User: The target is a DUF4430 domain-containing protein: MDWLKRLSVITVLLLGLAACGNPDTTNQSENSDSANEAVEEVTISLTITDQTTDTVIGDEEYTVEEGTDLLTVIEENYDQVEVTDDGFLTSIEGHQQDVDNNIYWLYQVNGEDGTVGMAEYEAREQDKISINLQSLE
The starting binder is: SIEEFIEMLEDFLRNFRRQVRRIERRIERLERGESEELAEEIEEDIRKLIRFVRLYAFRFRRFYERLEEEEEEAQ

Folding the sequences together gives this model.
């Protein structure tokens, strides 16, 4: 029981670093509403690269339903995708992370590092997303 | 499980310490005047360290959220 509370303190400290990214909260002073019931779709560009071998695994545009998260886009369009129970992408098409050598799958959106997990990032119209297996040392 | 957490924490601490030691050594070499290119290498090392910390902050957050969900289901 005590170790669970000590784990919580450690987690809160680490989350403090991640929480420097603002939640996107927008106050809307007016609703401008068209009665549009169709599911909207967005088009994104997705480039997947293993930077440790300079291999481009995929470089395609995809049209997805608005609100689709990045991890779902990957899982729906690639055959060999490994994800942990906690939603961590570990392998795409046999290109596996290597924790011992500090090599991980990371992503950028429009040239900016992702600030949330891939399962939490919802694709937006004309996003240019790069997903890269890369060394962090 | 607790074993999963300990393993993840050990991976984090081992890799974090290795990166910090690399940055420290490069700072020492820069201070000795060995190369001005070391400043760019240190900047990149710091950028990579920030990405590494952000990655693990997410991983720890997800683990903690799952643990809380399991405790609530056991009540």
């Amino acid at each position: 029981m005590d170790w669970l509370k000590r784990l919580s303190v450690i987690t809160v400290l680490l989350l403090g670093l991640a929480a420097c990214g603002n939640p996107d909260t927008t106050n809307q002073s007016e609703n401008s509403d068209s009665a549009n019931e169709a599911v909207e779709e967005v088009t994104i560009s997705l480039t997947i690269t293993d930077q440790t071998t300079d291999t481009v695994i995929g470089d395609e545009e995809y049209t997805v339903e608005e609100g689709t998260d990045l991890l779902t886009v990957i899982e729906e369009n690639y055959d060999q995708v490994e994800v942990t129970d906690d939603g961590f992408l570990t392998s795409i098409e046999g290109h596996q992370q290597d924790v011992d050598n500090n090599i991980y799958w990371l992503y950028q959106v429009n040239g900016e590092d992702g600030t949330v997990g891939m399962a939490e990032y919802e694709a937006r119209e004309q996003d240019k997303i790069s997903i890269n297996l890369q060394s962090l040392e | 499980s607790i074993e999963e957490f300990i393993e993840m924490l050990e991976d984090f601490l081992r890799n974090f310490r290795r990166q910090v030691r690399r940055i420290e050594r490069r700072i020492e070499r820069l201070e000795r005047g060995e190369s001005e290119e070391l400043a760019e290498e240190i900047e990149e090392d710091i950028r990579k360290l920030i990405r590494f910390v952000r990655l693990y902050a997410f991983r720890f957050r997800r683990f903690y959220e799952r643990l809380e969900e399991e405790e609530e289901e056991a009540q």

Expert: All structures and binding outcomes here are computed predictions, not measurements.

User: What happens to binding with the binder replacements Leu55→Lys and Arg59→His?

Expert: It likely drops sharply. Both original residues touch target Tyr104, and the candidate has no reliable placement. Burying lysine's charge by target Tyr104 and Leu106 may contribute.

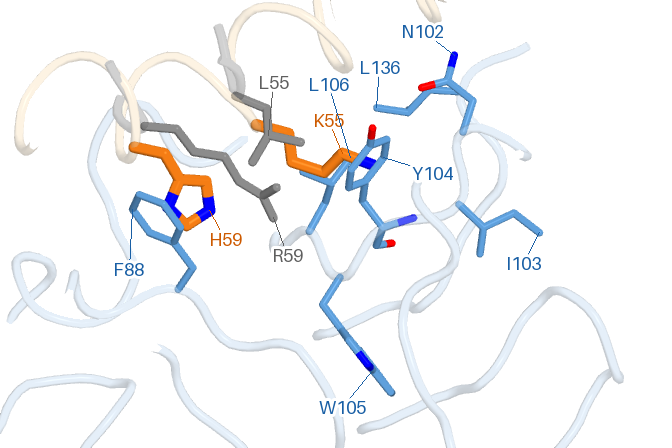
Leu55→Lys and Arg59→His overlaid on the earlier pose near target Phe88, Tyr104 and Leu106, with old side chains gray, new ones orange and target residues blue. Here and below, any dashes link polar atoms that lie close in one sampled model; the text counts only contacts that most of the models share.

User: Should I prioritize Lys48→Arg with Arg62→Asn?

Expert: No, predicted binding falls steeply. Arg48 still meets target Leu136 and Glu137, but the shorter Asn62 loses arginine's hydrogen bond to target Asp86 and its contact with Phe88.

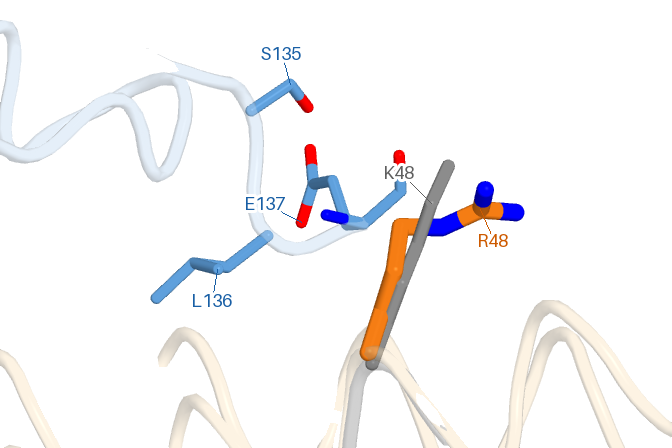
Lys48→Arg by target Leu136 and Glu137, with the old binder overlaid on the new pose.

User: Does Ile2→Val with Arg66→Lys damage the interface?

Expert: Yes, binding likely suffers. The smaller Val2 lets go of target Trp3, while Lys66 touches target Asp86 without the former salt bridge.

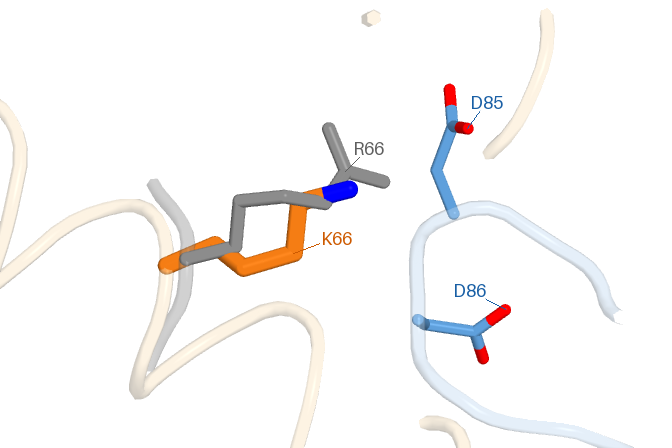
Arg66→Lys by target Asp85 and Asp86, with the old binder overlaid on the new pose.

User: What happens with Arg18→Asn and Arg61→Trp?

Expert: Binding likely goes far down. These neutral replacements remove salt bridges to target Glu137 and Glu120, respectively. Binder Arg62 picks up Glu120, apparently without making up the loss.

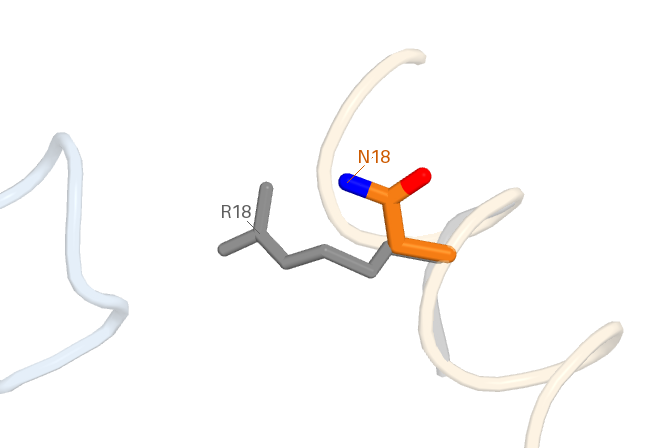
Arg18→Asn, with the old binder overlaid on the new pose and no target residue near enough to draw.

User: Is Arg61→Tyr with Arg62→Lys worth prioritizing?

Expert: Not particularly; predicted binding is about unchanged, so the starting design remains the incumbent. Tyr61 leaves target Leu15 and Glu120, but Lys62 bridges to Glu120 and still touches target Asp86 and Phe88, which may compensate.

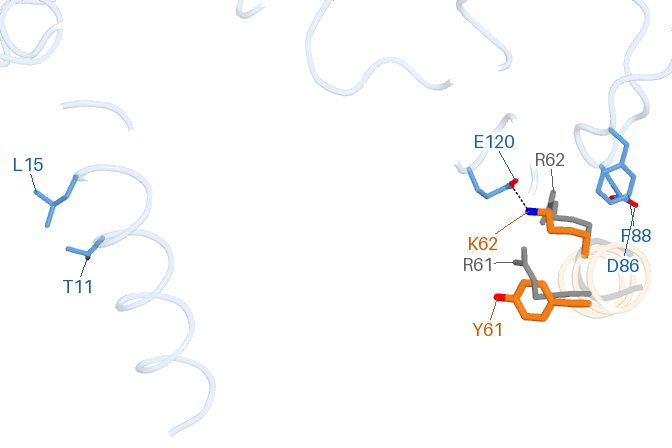
Arg61→Tyr and Arg62→Lys near target Leu15, Asp86, Phe88 and Glu120.

User: Can you tell whether Arg59→Leu with Arg66→Gln harms the interface?

Expert: Binding likely suffers badly, and no dependable pose emerges. Leucine cannot make Arg59's hydrogen bond to target Gln97, nor glutamine Arg66's salt bridge to target Asp86.

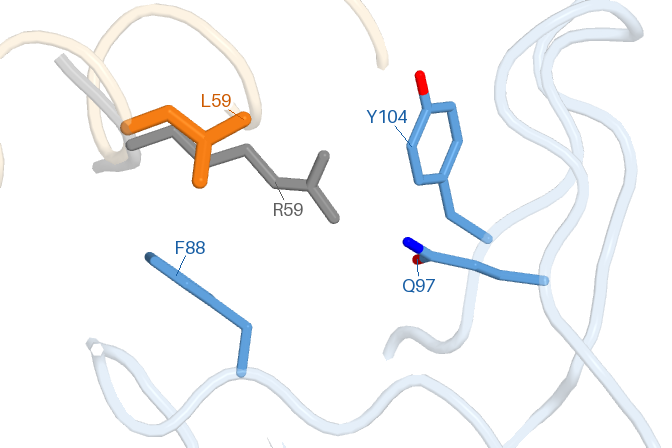
Arg59→Leu near target Phe88, Gln97 and Tyr104.

User: How does binding respond to Phe60→Met and Glu71→Arg?

Expert: It likely goes down. Met60 only grazes target Leu14, where phenylalanine rests, and position 71 has no lasting contact either way. Looser hydrophobic packing may contribute.

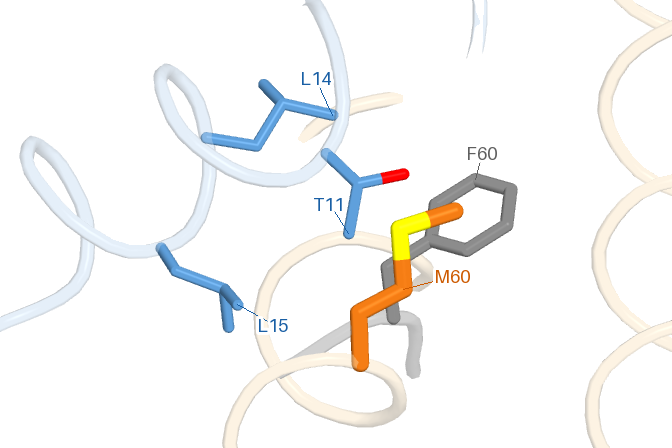
Phe60→Met near target Thr11, Leu14 and Leu15.

User: Should I prioritize Arg51→Tyr with Phe60→Tyr?

Expert: No, expected binding is much weaker. Tyr51 trades the salt bridge with target Asp113 for a hydrogen bond to the backbone of Tyr107, while Tyr60 stays against target Leu14. Binder Arg59 also loses target Gln97 and Tyr104, so the cause is unclear.

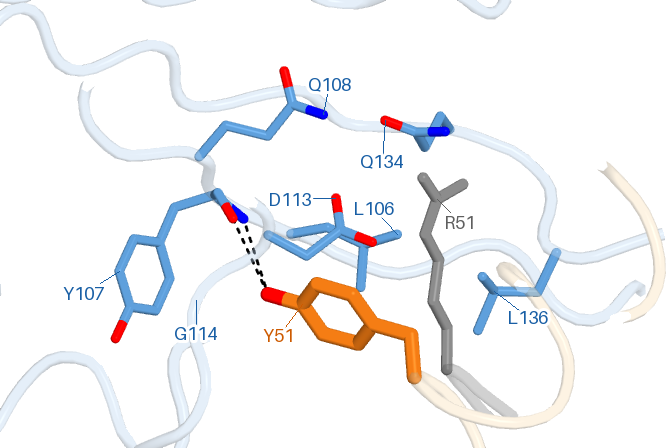
Arg51→Tyr near target Leu106, Tyr107 and Asp113.

User: Does Gln19→Ser with Tyr56→Glu damage the interface?

Expert: Yes, likely severely; the candidate cannot be placed with confidence. In the incumbent, Gln19 hydrogen-bonds to target Leu136's backbone, and Tyr56 both leans on and hydrogen-bonds to target Tyr104. Glutamate probably suits that aromatic neighbor poorly.

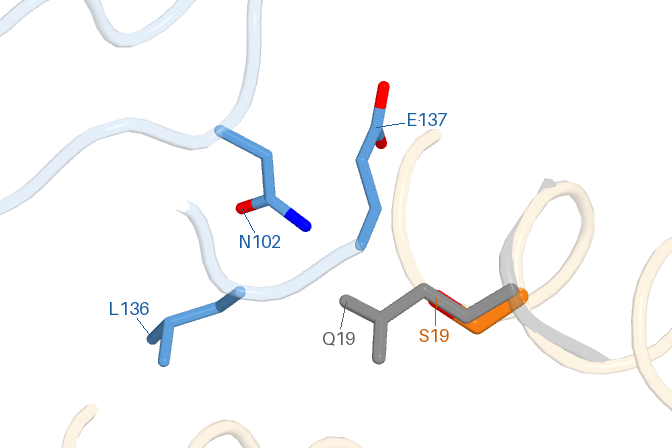
Gln19→Ser overlaid on the earlier pose near target Leu136 and Glu137.

User: What happens with Arg18→Ala and Arg22→Ile?

Expert: Binding likely plunges, leaving no trustworthy pose. Both arginines meet target Glu137, and Arg18 also hydrogen-bonds to target Asp100's backbone. Nonpolar side chains offer these acidic loops neither charge nor hydrogen bonds.

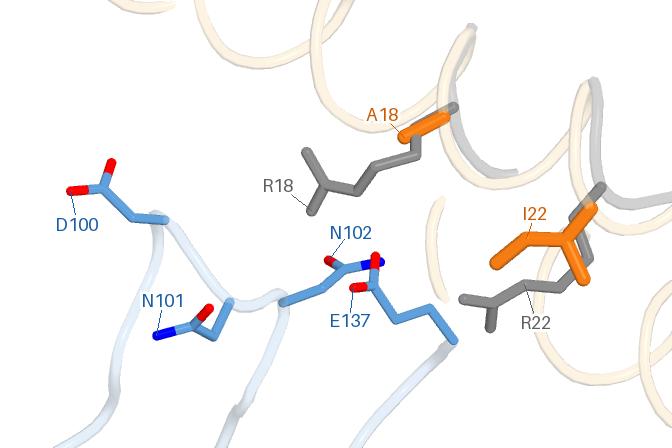
Arg18→Ala and Arg22→Ile overlaid on the earlier pose near target Asp100 and Glu137.

User: Does Phe60→Tyr with Arg62→Asn deserve priority?

Expert: No, predicted binding falls greatly. Tyr60 adds hydrogen bonds to target Leu7 and Thr11, and Asn62 holds target Asp86 but again misses Phe88. That loss may matter, though neither replacement is tried alone.

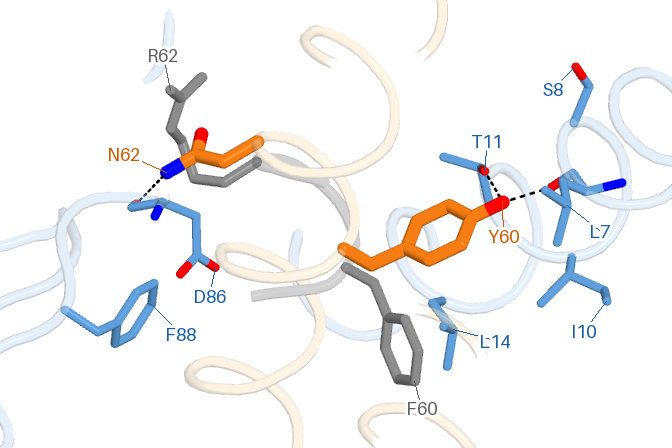
Phe60→Tyr and Arg62→Asn near target Leu7, Thr11, Asp86 and Phe88.

User: Does Gln19→Leu with Arg51→Leu harm the interface?

Expert: No, it likely benefits binding, and this candidate becomes the incumbent. Leu19 gives up the hydrogen bond to target Leu136 and lies against Glu137. Leu51 still touches target Asp113 and Leu136, while binder Arg47 takes over the Asp113 salt bridge. That handover may let leucine supply nonpolar packing at little cost.

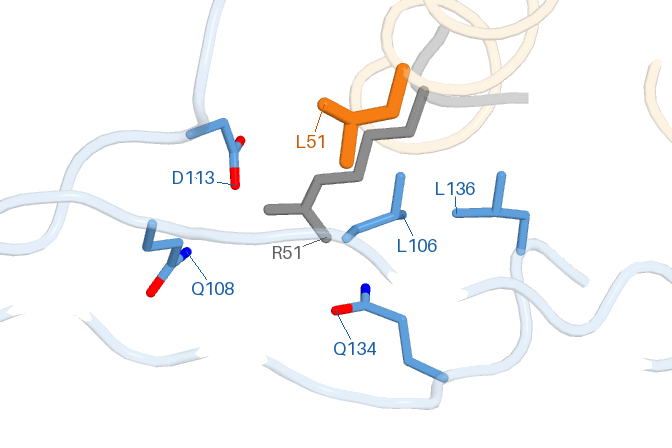
Arg51→Leu near target Leu106, Asp113 and Leu136.

User: What happens when Arg59→Leu and Arg66→Lys are added?

Expert: Binding likely drops sharply. Lys66 preserves the salt bridge to target Asp86, whereas Leu59 keeps target Phe88 but loses Gln97 and Tyr104, making position 59 the likelier cause.

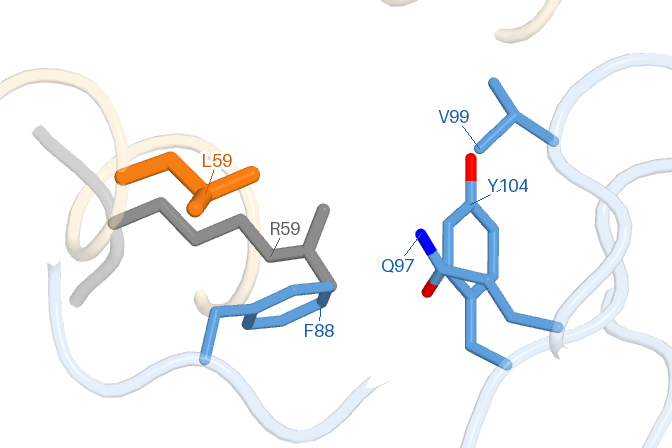
Arg59→Leu near target Phe88, Gln97, Val99 and Tyr104.

User: Should I prioritize Glu4→His with Arg59→Lys?

Expert: There is no particular reason; expected binding is similar, and the incumbent stays. The pose shifts, and His4 newly brushes target Asp86. Like leucine, Lys59 keeps only target Phe88, suggesting that positive charge matters more here than arginine's exact contacts.

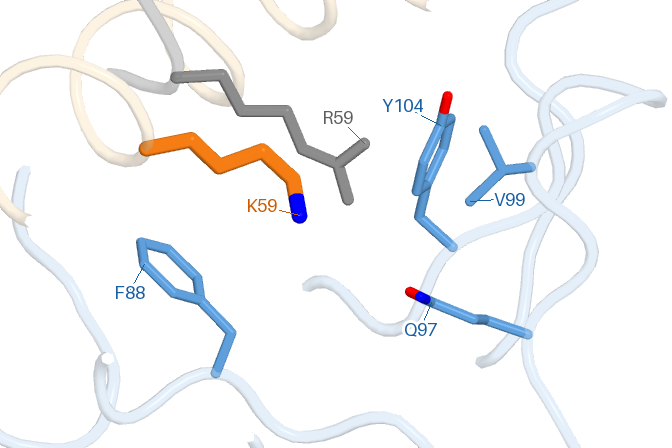
Arg59→Lys near target Phe88, Gln97 and Tyr104.

User: Does Arg54→Asn with Arg66→Leu damage the interface?

Expert: No, binding likely holds, though neither is carried forward. Arg54 only skims target Gly114 and Thr115, so asparagine has little to lose. Leu66 rests on target Asp85 and Asp86, and binder Arg59 assumes the Asp86 salt bridge, perhaps compensating.

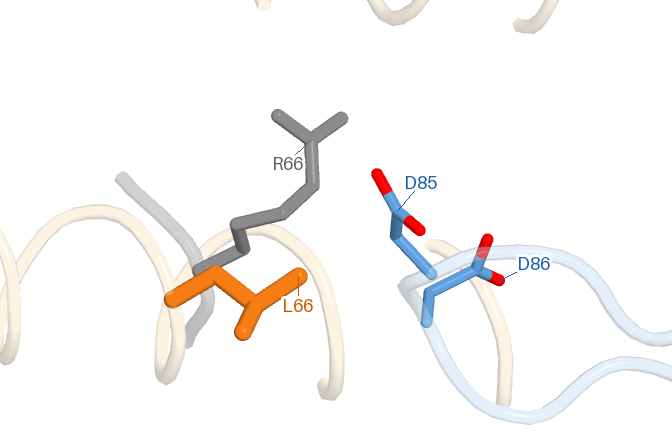
Arg66→Leu near target Asp85 and Asp86.

User: How does binding respond to Phe60→Met and Arg61→Gln?

Expert: It likely falls a long way. Met60 maintains contact with target Leu14, but Gln61 loses the salt bridge to target Glu120. Binder Arg62 bridges there instead, so the contacts do not fully explain the drop.

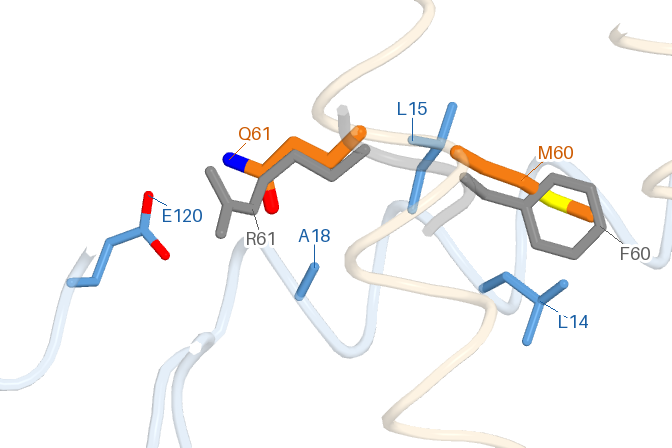
Phe60→Met and Arg61→Gln near target Leu14, Leu15 and Glu120.

User: Is Phe58→Trp with Phe63→Ala worth prioritizing?

Expert: Yes, predicted binding rises, and both join the incumbent. Trp58 keeps target Phe88 and Gly117, adds Val116, and hydrogen-bonds to Glu120. Position 63 hardly reaches target Asp86 before or after. Tryptophan's larger ring and NH donor plausibly help, though its effect is not isolated.

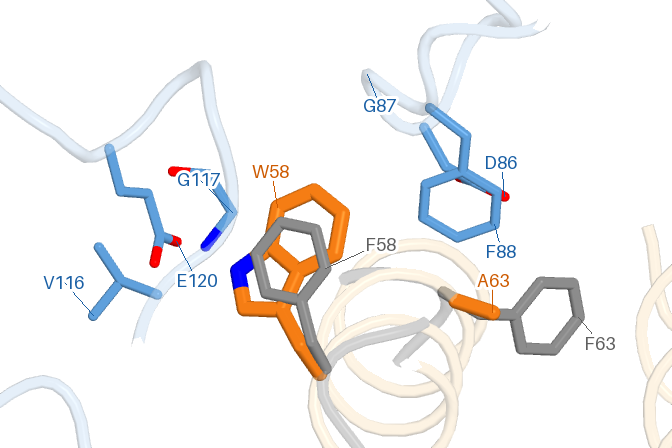
Phe58→Trp and Phe63→Ala near target Phe88, Val116 and Glu120, with the old binder overlaid on the new pose.

User: Does Glu4→His with Ile6→Glu harm the interface?

Expert: No, binding likely holds, and the incumbent stays. His4 gains a hydrogen bond to target Asp86 as binder Arg66 loses its salt bridge there, possibly an even trade. Position 6 has no stable target contact either way.

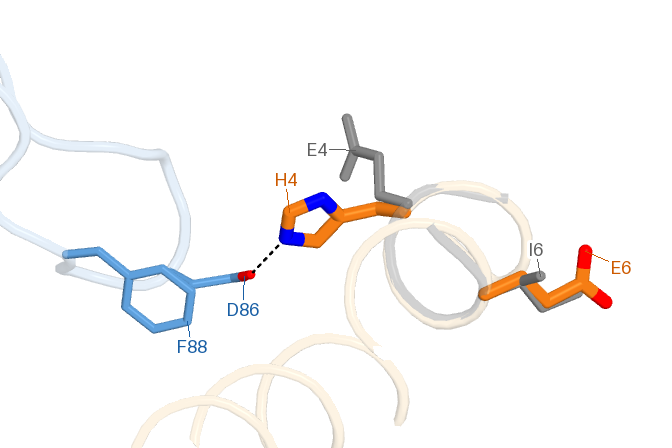
Glu4→His and Ile6→Glu with target Asp86 and Phe88, the old binder overlaid on the new pose.

User: What happens with Leu51→Tyr and Arg59→Thr?

Expert: Binding likely declines steeply, with no credible pose. Tyrosine may fit poorly where leucine meets target Asp113 and Leu136, and threonine lacks arginine's charge and its reach toward target Phe88 and Gln97.

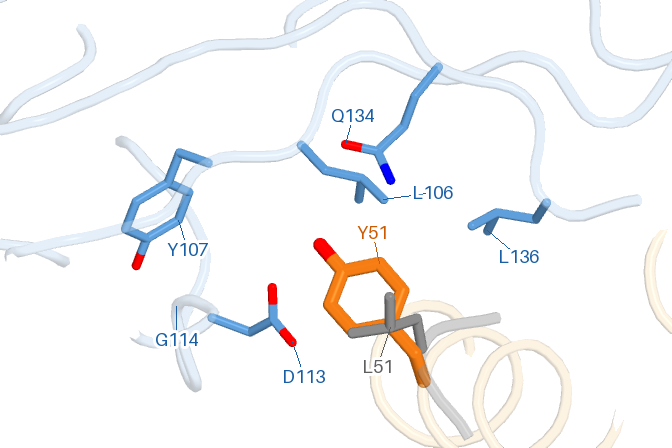
Leu51→Tyr overlaid on the earlier pose near target Leu106, Asp113 and Leu136.

User: Which design is best overall, and what does this target want?

Expert: The best predicted binder carries Gln19→Leu, Arg51→Leu, Phe58→Trp and Phe63→Ala, and its interface is confidently modelled: SIEEFIEMLEDFLRNFRRLVRRIERRIERLERGESEELAEEIEEDIRKLILFVRLYAWRFRRAYERLEEEEEEAQ

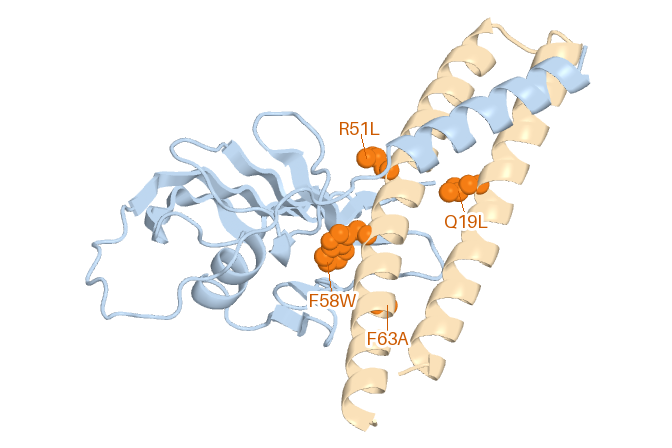
The final complex, with the target pale blue, the binder pale orange and side chains that differ from the start as orange spheres.

The predictions favor a hydrophobic and aromatic center: binder Leu51 and Phe52 against target Leu136, Leu55 and Tyr56 against target Tyr104, and Trp58 among target Phe88, Val116 and Glu120. Alongside, binder Asn15 hydrogen-bonds to target Val99, Asn102 and Tyr104, and leucine is accepted at binder position 19.

Around that center they favor long, positive side chains: binder Arg14 and Arg18 toward target Asp100 and Glu137, arginine or lysine at 59 and 62 beside target Phe88, and Arg61 toward target Glu120. Binder positions 4, 6, 54 and 66 appear more forgiving.

They disfavor charges at 55 or 56, neutral residues at 18, 59 or 62, tyrosine at 51, and methionine or tyrosine in place of Phe60, although each warning is inferred from paired replacements.